The target is a DUF2241 domain-containing protein from Betaproteobacteria.

Target sequence: MSGECDLERLVRHLAPKLHADHYVYCSFADHRLPDGLQPLCTFREAEGLTAIVERTQAESARVPFVFEARLITLTVHSSLEAIGLLATVASKLAAAGIPCNAIAAYHHDHILVPVAQAQQALAVLQRIATGSVHEPSPNTV

Starting minibinder sequence: QSRPPTERERREFLTLRIELRSYREAFGANPRERFAEMSPEARARFRARAARFRELRRQGAGAGEGAERLDRAILAMIRAVLS

Backbone model:
């Protein structure tokens, strides 16, 4: 099986993994990636080359950056033809007040969330996957 | 009257733009309903982030960066949700 297409099964088996590294967003108006960067992701836009890189790389290269984030991989194997997984995840995180930037990659879907909300985001995703019957405390964000 | 934003404030503004754009995308066609579904704590955070975005924009953060359409769309979303 190359991947699961059933949205309900994908949501129940998200298996989110929070990575330790901090990532940041950069944009290069000349569409050139500076030497010494090994981006997690690049995307060519009309305004420039977007690059998502480890924060330490951006600091070492002295490039401007914004949106310090942590990466969560949805380790469930989803088909590229699956419909609605990232939309469901983004909606649940938005309801919890967590901005979410998604990358639909070849093997997995990934999300980038603000550093300060990364543990909360992981907890939200784990509750969705387990179908927890216990409500979080009112002070949990 | 307003002073130009500092480099830290410009970076803060760009981060807020990314966050608020992400909310706008997640809210889609139903921003009032989606905002109402948020917890009180999440709504309070959104209000604080939106207020800071407005304040920094008023100080000139983001001016001349070619993202005026996006910033106006973010402001329209904020107005729709918080009015």
């Amino acid at each position: 099986m190359s991947g699961e297409c059933d949205l309900e099964r994908l949501v129940r088996h998200l298996a989110p993994k929070l990575h330790a590294d901090h990532y940041v967003y950069c944009s290069f108006a000349d569409h050139r990636l500076p030497d010494g960067l090994q981006p997690l992701c690049t995307f060519r836009e009309a305004e420039g080359l977007t690059a998502i890189v480890e924060r330490t790389q951006a600091e070492s290269a002295r490039v401007p950056f914004v949106f310090e984030a942590r990466l969560i991989t949805l380790t469930v194997h989803s088909s590229l033809e699956a419909i609605g997984l990232l939309a469901t995840v983004a909606s649940k995180l938005a309801a919890a007040g967590i901005p979410c930037n998604a990358i639909a990659a070849y093997h997995h879907d990934h999300i980038l969330v603000p550093v300060a909300q990364a543990q909360q985001a992981l907890a939200v995703l784990q509750r969705i996957a387990t179908g927890s019957v216990h409500e979080p405390s009112p002070n949990t964000v | 009257q307003s002073r130009p934003p500092t480099e830290r404030e410009r970076r803060e503004f760009l981060t807020l733009r990314i966050e608020l754009r992400s909310y706008r995308e997640a809210f889609g066609a139903n921003p009032r309903e989606r905002f109402a579904e948020m917890s009180p704590e999440a709504r309070a955070r959104f209000r604080a982030r939106a207020a800071r975005f407005r304040e920094l924009r008023r100080q000139g953060a983001g001016a001349g960066e070619g993202a005026e359409r996006l910033d106006r769309a973010i402001l329209a979303m904020i107005r729709a949700v918080l009015s």

All structures here are computed, and every effect on binding is a prediction that has not been checked by experiment.

## Mutant 1: R34Y

R34Y, in the binder's second helix, gives a predicted loss in binding. R34 has no consistent contact with the target, and the tyrosine mutant cannot be placed reliably, so the contacts do not explain the result. The starting sequence remains the working design, the one on which the next substitution is made.

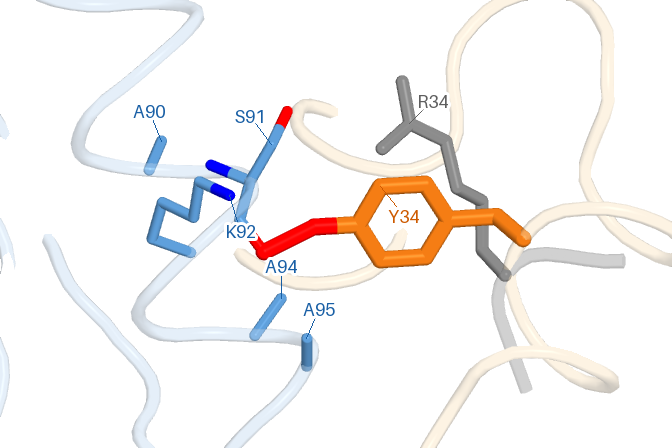
R34Y near target A94 and A95, with the old side chain in gray, the new one in orange and target residues in blue. Only one of the repeated predictions is pictured each time, with dashes for its possible hydrogen bonds; the text counts only contacts that most of the models share.

## Mutant 2: A42G

In the binder's third helix, A42G brings a predicted gain. A42 only grazes target A95, A96 and G97, and glycine still brushes the latter two. The new interactions appear elsewhere: binder S39 forms a backbone-to-backbone hydrogen bond with target A95, and binder R45 hydrogen-bonds to target Q120. Removing the methyl group may let this part of the binder settle more closely against the target. A42G enters the working design.

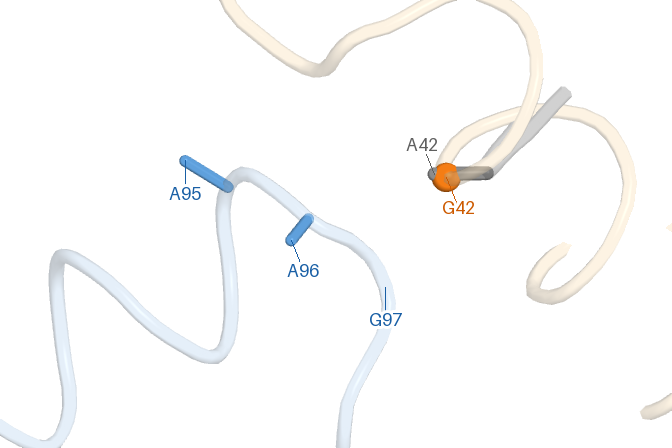
A42G beside target A95, A96 and G97.

## Mutant 3: R49N

R49N, further along helix 3, leads to a predicted loss. The arginine hydrogen-bonds to the backbone of target G97, lies against P99 and hydrogen-bonds to Q117, all in target loops. Asparagine is also polar, but probably too short to span these partners. Its own contacts are uncertain, and R49 stays.

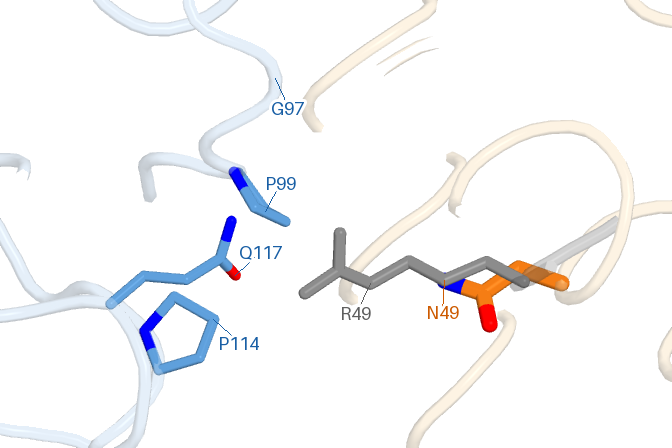
R49N with target G97, P99, P114 and Q117.

## Mutant 4: R49Y

With R49Y at the same binder position, the predicted loss is large. The model finds no dependable arrangement for this complex. Tyrosine offers more length than asparagine, but a rigid, neutral ring with one hydroxyl seems a poor replacement for a flexible chain whose charged tip donates hydrogen bonds to both target G97 and Q117.

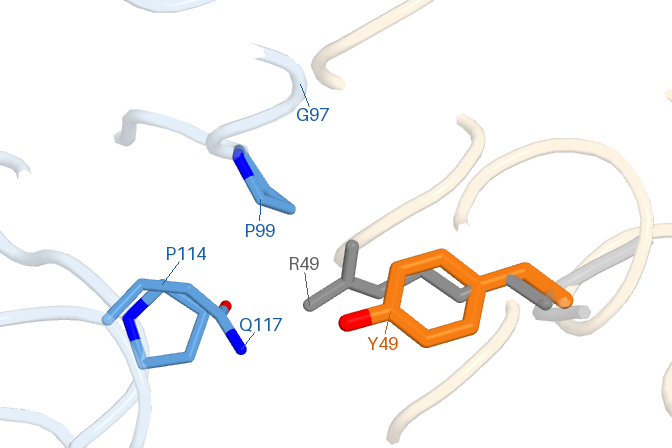
R49Y among target G97, P99, P114 and Q117.

## Mutant 5: I18M

The substitution I18M, in the binder's first helix, produces a large predicted gain. Isoleucine rests against target F67 alone. Methionine keeps that loop contact and also reaches Y25, on a target strand. Its unbranched, flexible side chain and polarizable sulfur suit aromatic surfaces, and engaging both rings is the likely source of the gain. The working design now carries A42G and I18M.

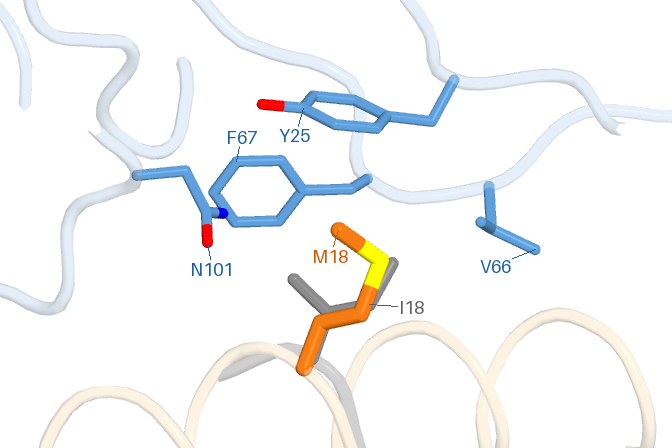
I18M with target Y25, V66, F67 and N101.

## Mutant 6: Y23R

Y23R, also in helix 1, causes a large predicted loss. Binder Y23 lies against target G97 and hydrogen-bonds to its backbone. Because glycine has no side chain, it leaves its backbone accessible to a flat ring with a polar tip. Arginine can donate hydrogen bonds too, but presumably cannot reproduce that fit, although the modelled complex is too uncertain to show this. Y23 is retained.

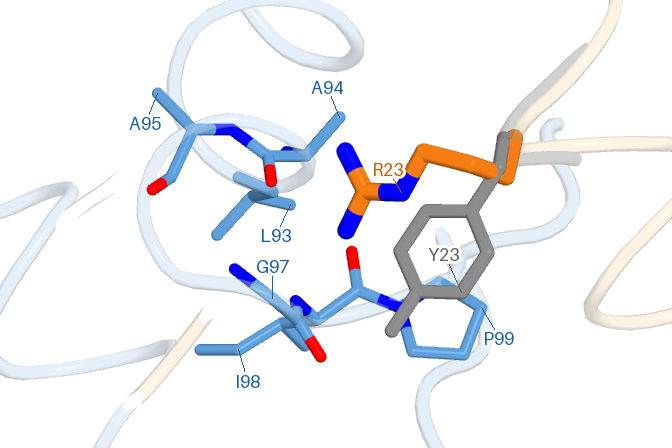
Y23R laid onto the earlier design's pose, near target G97, I98 and P99.

## Mutant 7: R49Y

R49Y is now made in the working design that contains M18, and the result is again a large predicted loss. The arginine's links to target G97, P99 and Q117 are given up, and no trustworthy placement emerges for the tyrosine mutant. Better packing on helix 1 apparently does not make these helix 3 contacts dispensable.

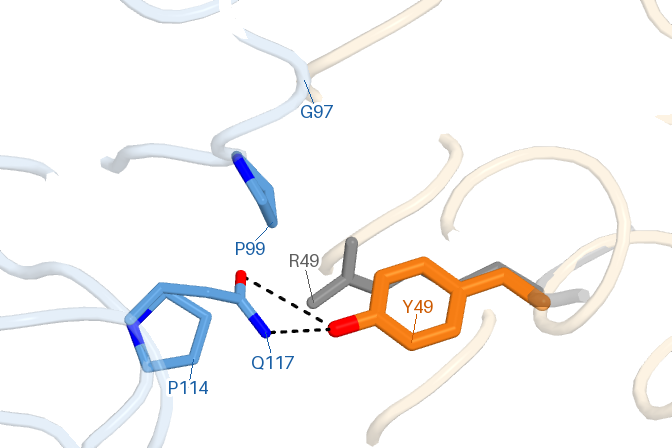
R49Y shown with target G97, P99, P114 and Q117.

## Mutant 8: M18A

Trimming the binder's methionine with M18A yields a large predicted loss. M18 contacts both target Y25 and F67, a span that a lone methyl group is unlikely to cover. The alanine mutant's position on the target is unresolved, but the outcome supports the idea that this aromatic patch needs a substantial nonpolar partner. M18 stays.

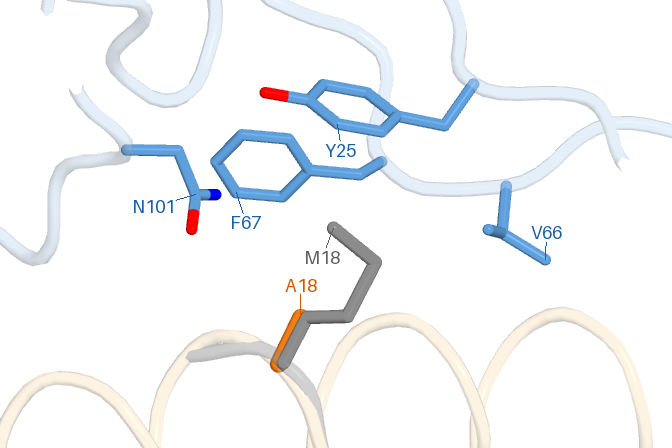
M18A overlaid on the earlier design's pose, with target Y25, V66, F67 and N101.

## Mutant 9: R49K

R49K keeps the positive charge at this helix 3 position and gives a large predicted loss. Lysine makes only glancing contact with target Q117, with neither of the arginine's hydrogen bonds nor its packing against target P99. Charge alone therefore seems insufficient. Arginine's broad, planar guanidinium group can bridge separated acceptors, which lysine's compact amino group does less readily.

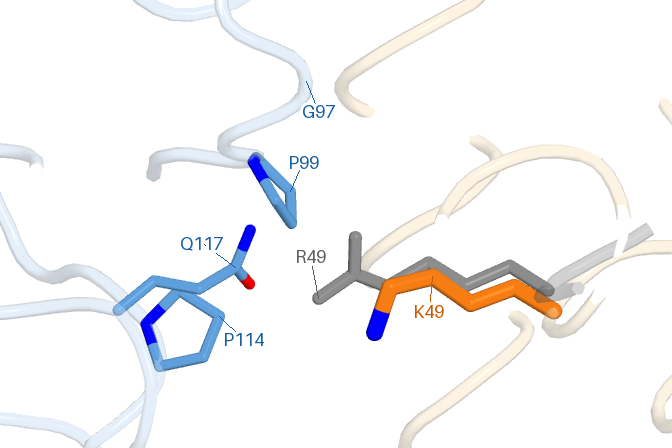
R49K alongside target G97, P99, P114 and Q117.

## Mutant 10: E19D

E19D shortens an acidic side chain in binder helix 1 by one methylene, and a large predicted loss follows. Glutamate lies against both target F67 and P99, whereas aspartate reaches only P99. Elsewhere, binder R45 stops packing against target Q117. Since the charge is unchanged, length is the likely issue: even a charged residue can serve as a packing surface. The working design keeps E19.

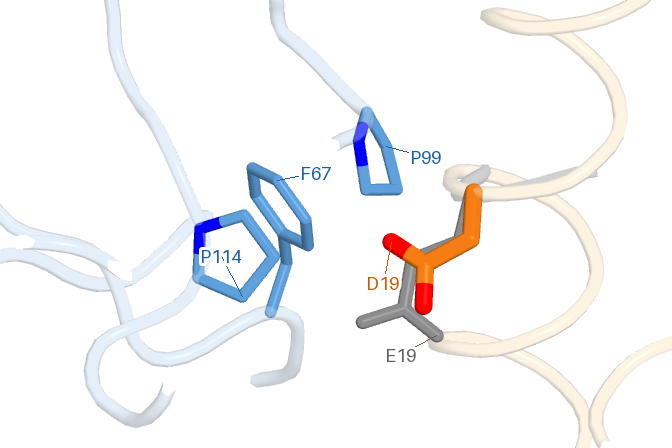
E19D with target F67, P99 and P114.

## Mutant 11: T15V

For T15V, one turn earlier on helix 1, the model predicts a large loss. Threonine sits against target F67 and hydrogen-bonds to its backbone. Valine has nearly the same shape, but carries a methyl in place of the hydroxyl and cannot form a side-chain hydrogen bond. That is the probable cause, though the mutant has no reliable structure to confirm it. T15 is kept.

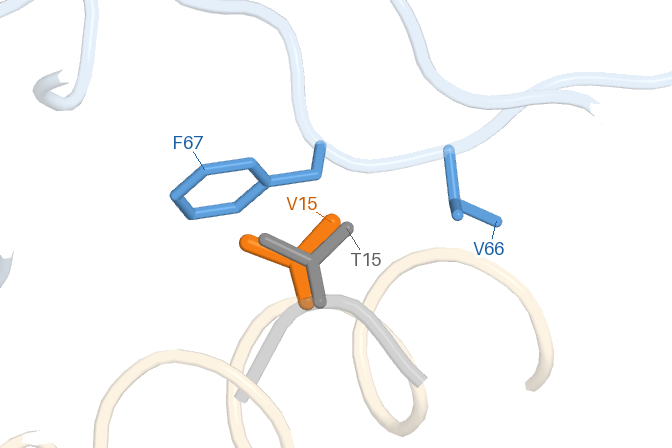
T15V beside target V66 and F67.

## Mutant 12: R49L

Placing a hydrophobic residue on helix 3 with R49L results in a large predicted loss. Leucine favors helices and could in principle pack against target P99, but its side chain cannot hydrogen-bond to G97 or Q117. How this mutant would dock is unclear. Taken together, the asparagine, tyrosine, lysine and leucine mutants suggest that the site needs both arginine's reach and its array of donors.

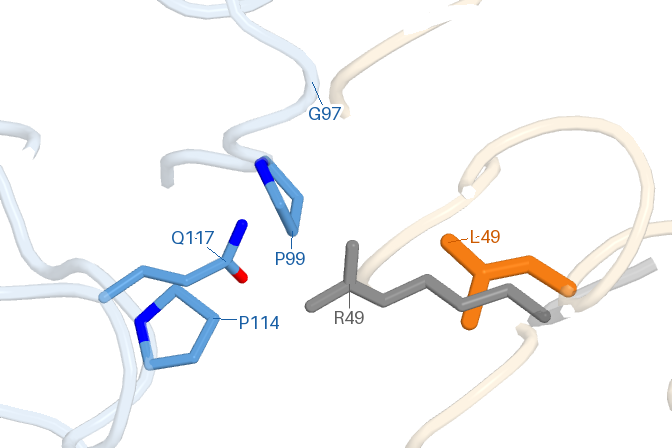
R49L near target G97, P99, P114 and Q117.

## Mutant 13: S22P

S22P, in binder helix 1, comes out as a large predicted loss. Serine fits against target P99 and hydrogen-bonds to the backbone of C100. Proline merely skims target P99, C100 and N101, and the hydrogen bond is gone. It lacks both a hydroxyl and a backbone NH, so it may distort the helix as well as remove a polar anchor. S22 remains.

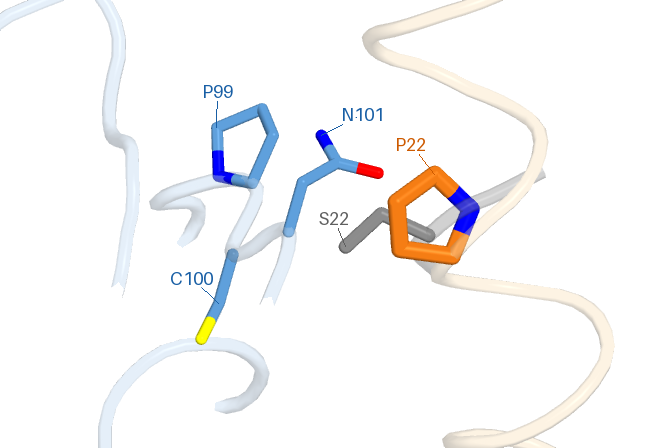
S22P with target P99, C100 and N101.

## Mutant 14: R45Q

R45Q, on the binder's third helix, delivers a predicted gain. Arginine leans on target Q117 and hydrogen-bonds to Q120, while glutamine has only faint contact with target G97 and Q117. The contacts thus do not explain the gain. One possibility is that a smaller, neutral residue eases crowding or repulsion next to binder R49, one turn away. R45Q joins A42G and I18M in the working design.

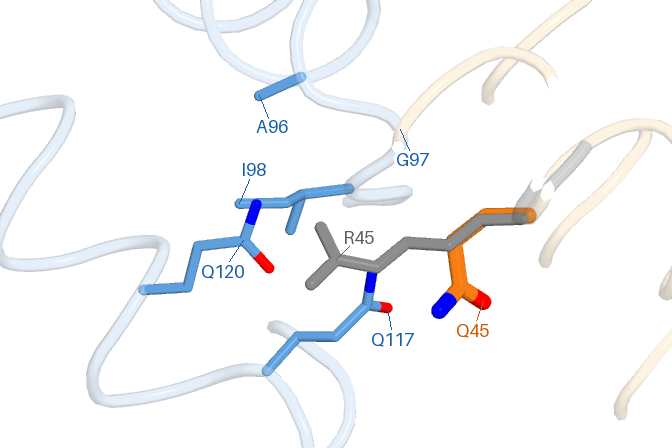
R45Q among target A96, G97, Q117 and Q120.

## Mutant 15: R11W

Near the start of binder helix 1, R11W incurs a large predicted loss. Arginine lies along P64 and V66 in a target loop. Tryptophan keeps the P64 contact but exchanges V66 for F65. Its bulky, rigid ring may fit this loop awkwardly, although the contacts alone do not account for the size of the loss. The substitution is not carried forward.

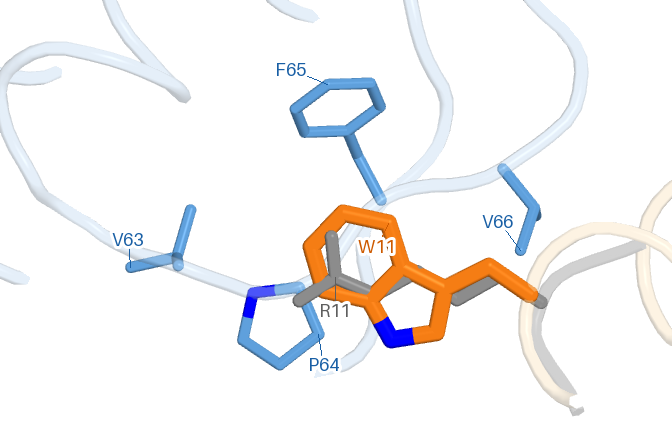
R11W beside target V63, P64, F65 and V66.

## Mutant 16: M18F

M18F sets an aromatic ring on helix 1, and the outcome is a predicted loss. Phenylalanine keeps methionine's contacts with target Y25 and F67 and adds V66, so touching more residues does not guarantee a better fit. Methionine may adapt to the patch in a way that the rigid ring, branched isoleucine and short alanine cannot. M18 is retained.

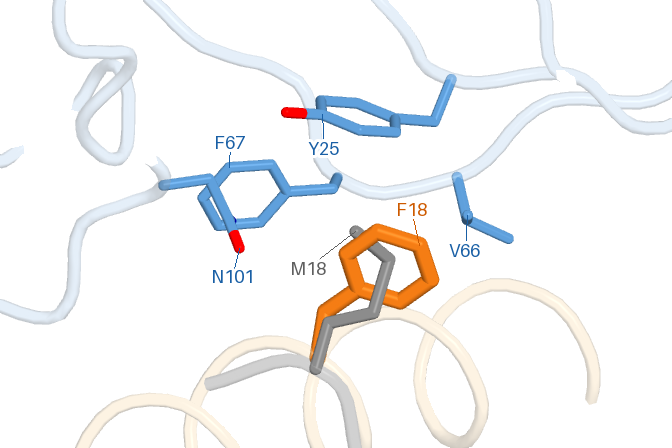
M18F with target Y25, V66, F67 and N101.

## Mutant 17: R11A

R11A, in helix 1, leaves predicted binding about the same. The arginine's packing against target P64 and V66 gives way to marginal contact with F65 and V66, so that packing seems to contribute little. The earlier tryptophan result therefore more likely reflects added bulk than the absence of arginine. The working design keeps R11.

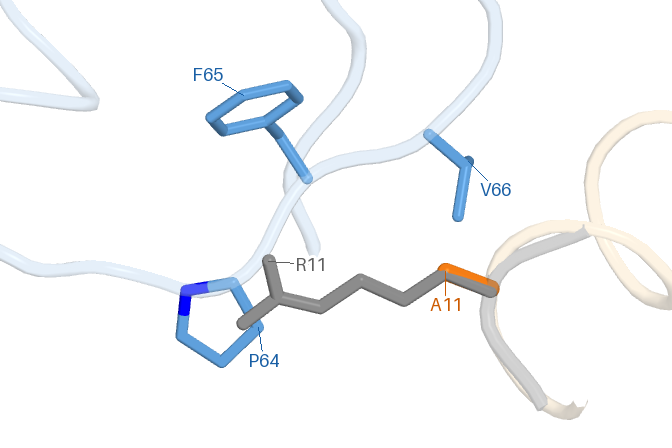
R11A near target P64, F65 and V66.

## Mutant 18: L14A

With L14A, a turn further along helix 1, predicted binding is essentially unchanged. Leucine and alanine both rest against target V66, which suggests that leucine's extra carbons add little to this contact. L14 stays in the working design.

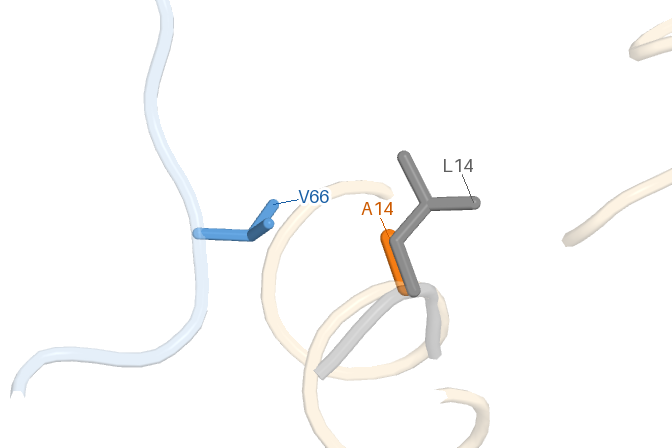
L14A next to target V66.

## The final design

The best design overall carries I18M, A42G and R45Q. It shows a large predicted gain over the starting minibinder, and its interface is modelled with confidence.

Final sequence: QSRPPTERERREFLTLRMELRSYREAFGANPRERFAEMSPEGRAQFRARAARFRELRRQGAGAGEGAERLDRAILAMIRAVLS

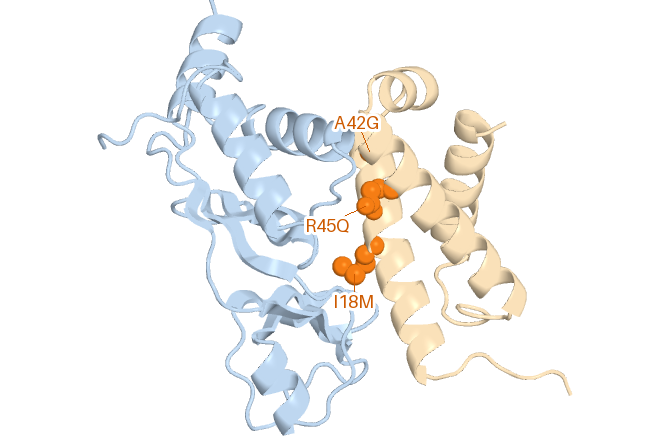
The whole final complex, with the target in pale blue, the binder in pale orange and the side chains that differ from the start as orange spheres.

## What the target wants from a binder

The predictions favor a binder that covers target Y25, F67 and P99 while hydrogen-bonding to the backbone of the nearby loops. On binder helix 1, this means a flexible, nonpolar methionine at position 18 and a side chain with glutamate's reach at position 19. Around them, the hydroxyl-bearing T15, S22 and Y23 bond to the backbone of target F67, C100 and G97, respectively.

On binder helix 3, the predictions favor arginine at position 49, bridging target G97, P99 and Q117, along with glycine at 42 and glutamine over arginine at 45. Binder loop residues M38 and S39 meet target A95, though neither was varied. Binder positions 11 and 14 each tolerate alanine.

The changes to avoid in the binder, according to the predictions, are replacing R49 even with lysine, shortening M18 or E19, and placing bulky rings at 11 or 18. The same goes for valine at 15, proline at 22, arginine at 23 and, for reasons the contacts do not reveal, tyrosine at 34.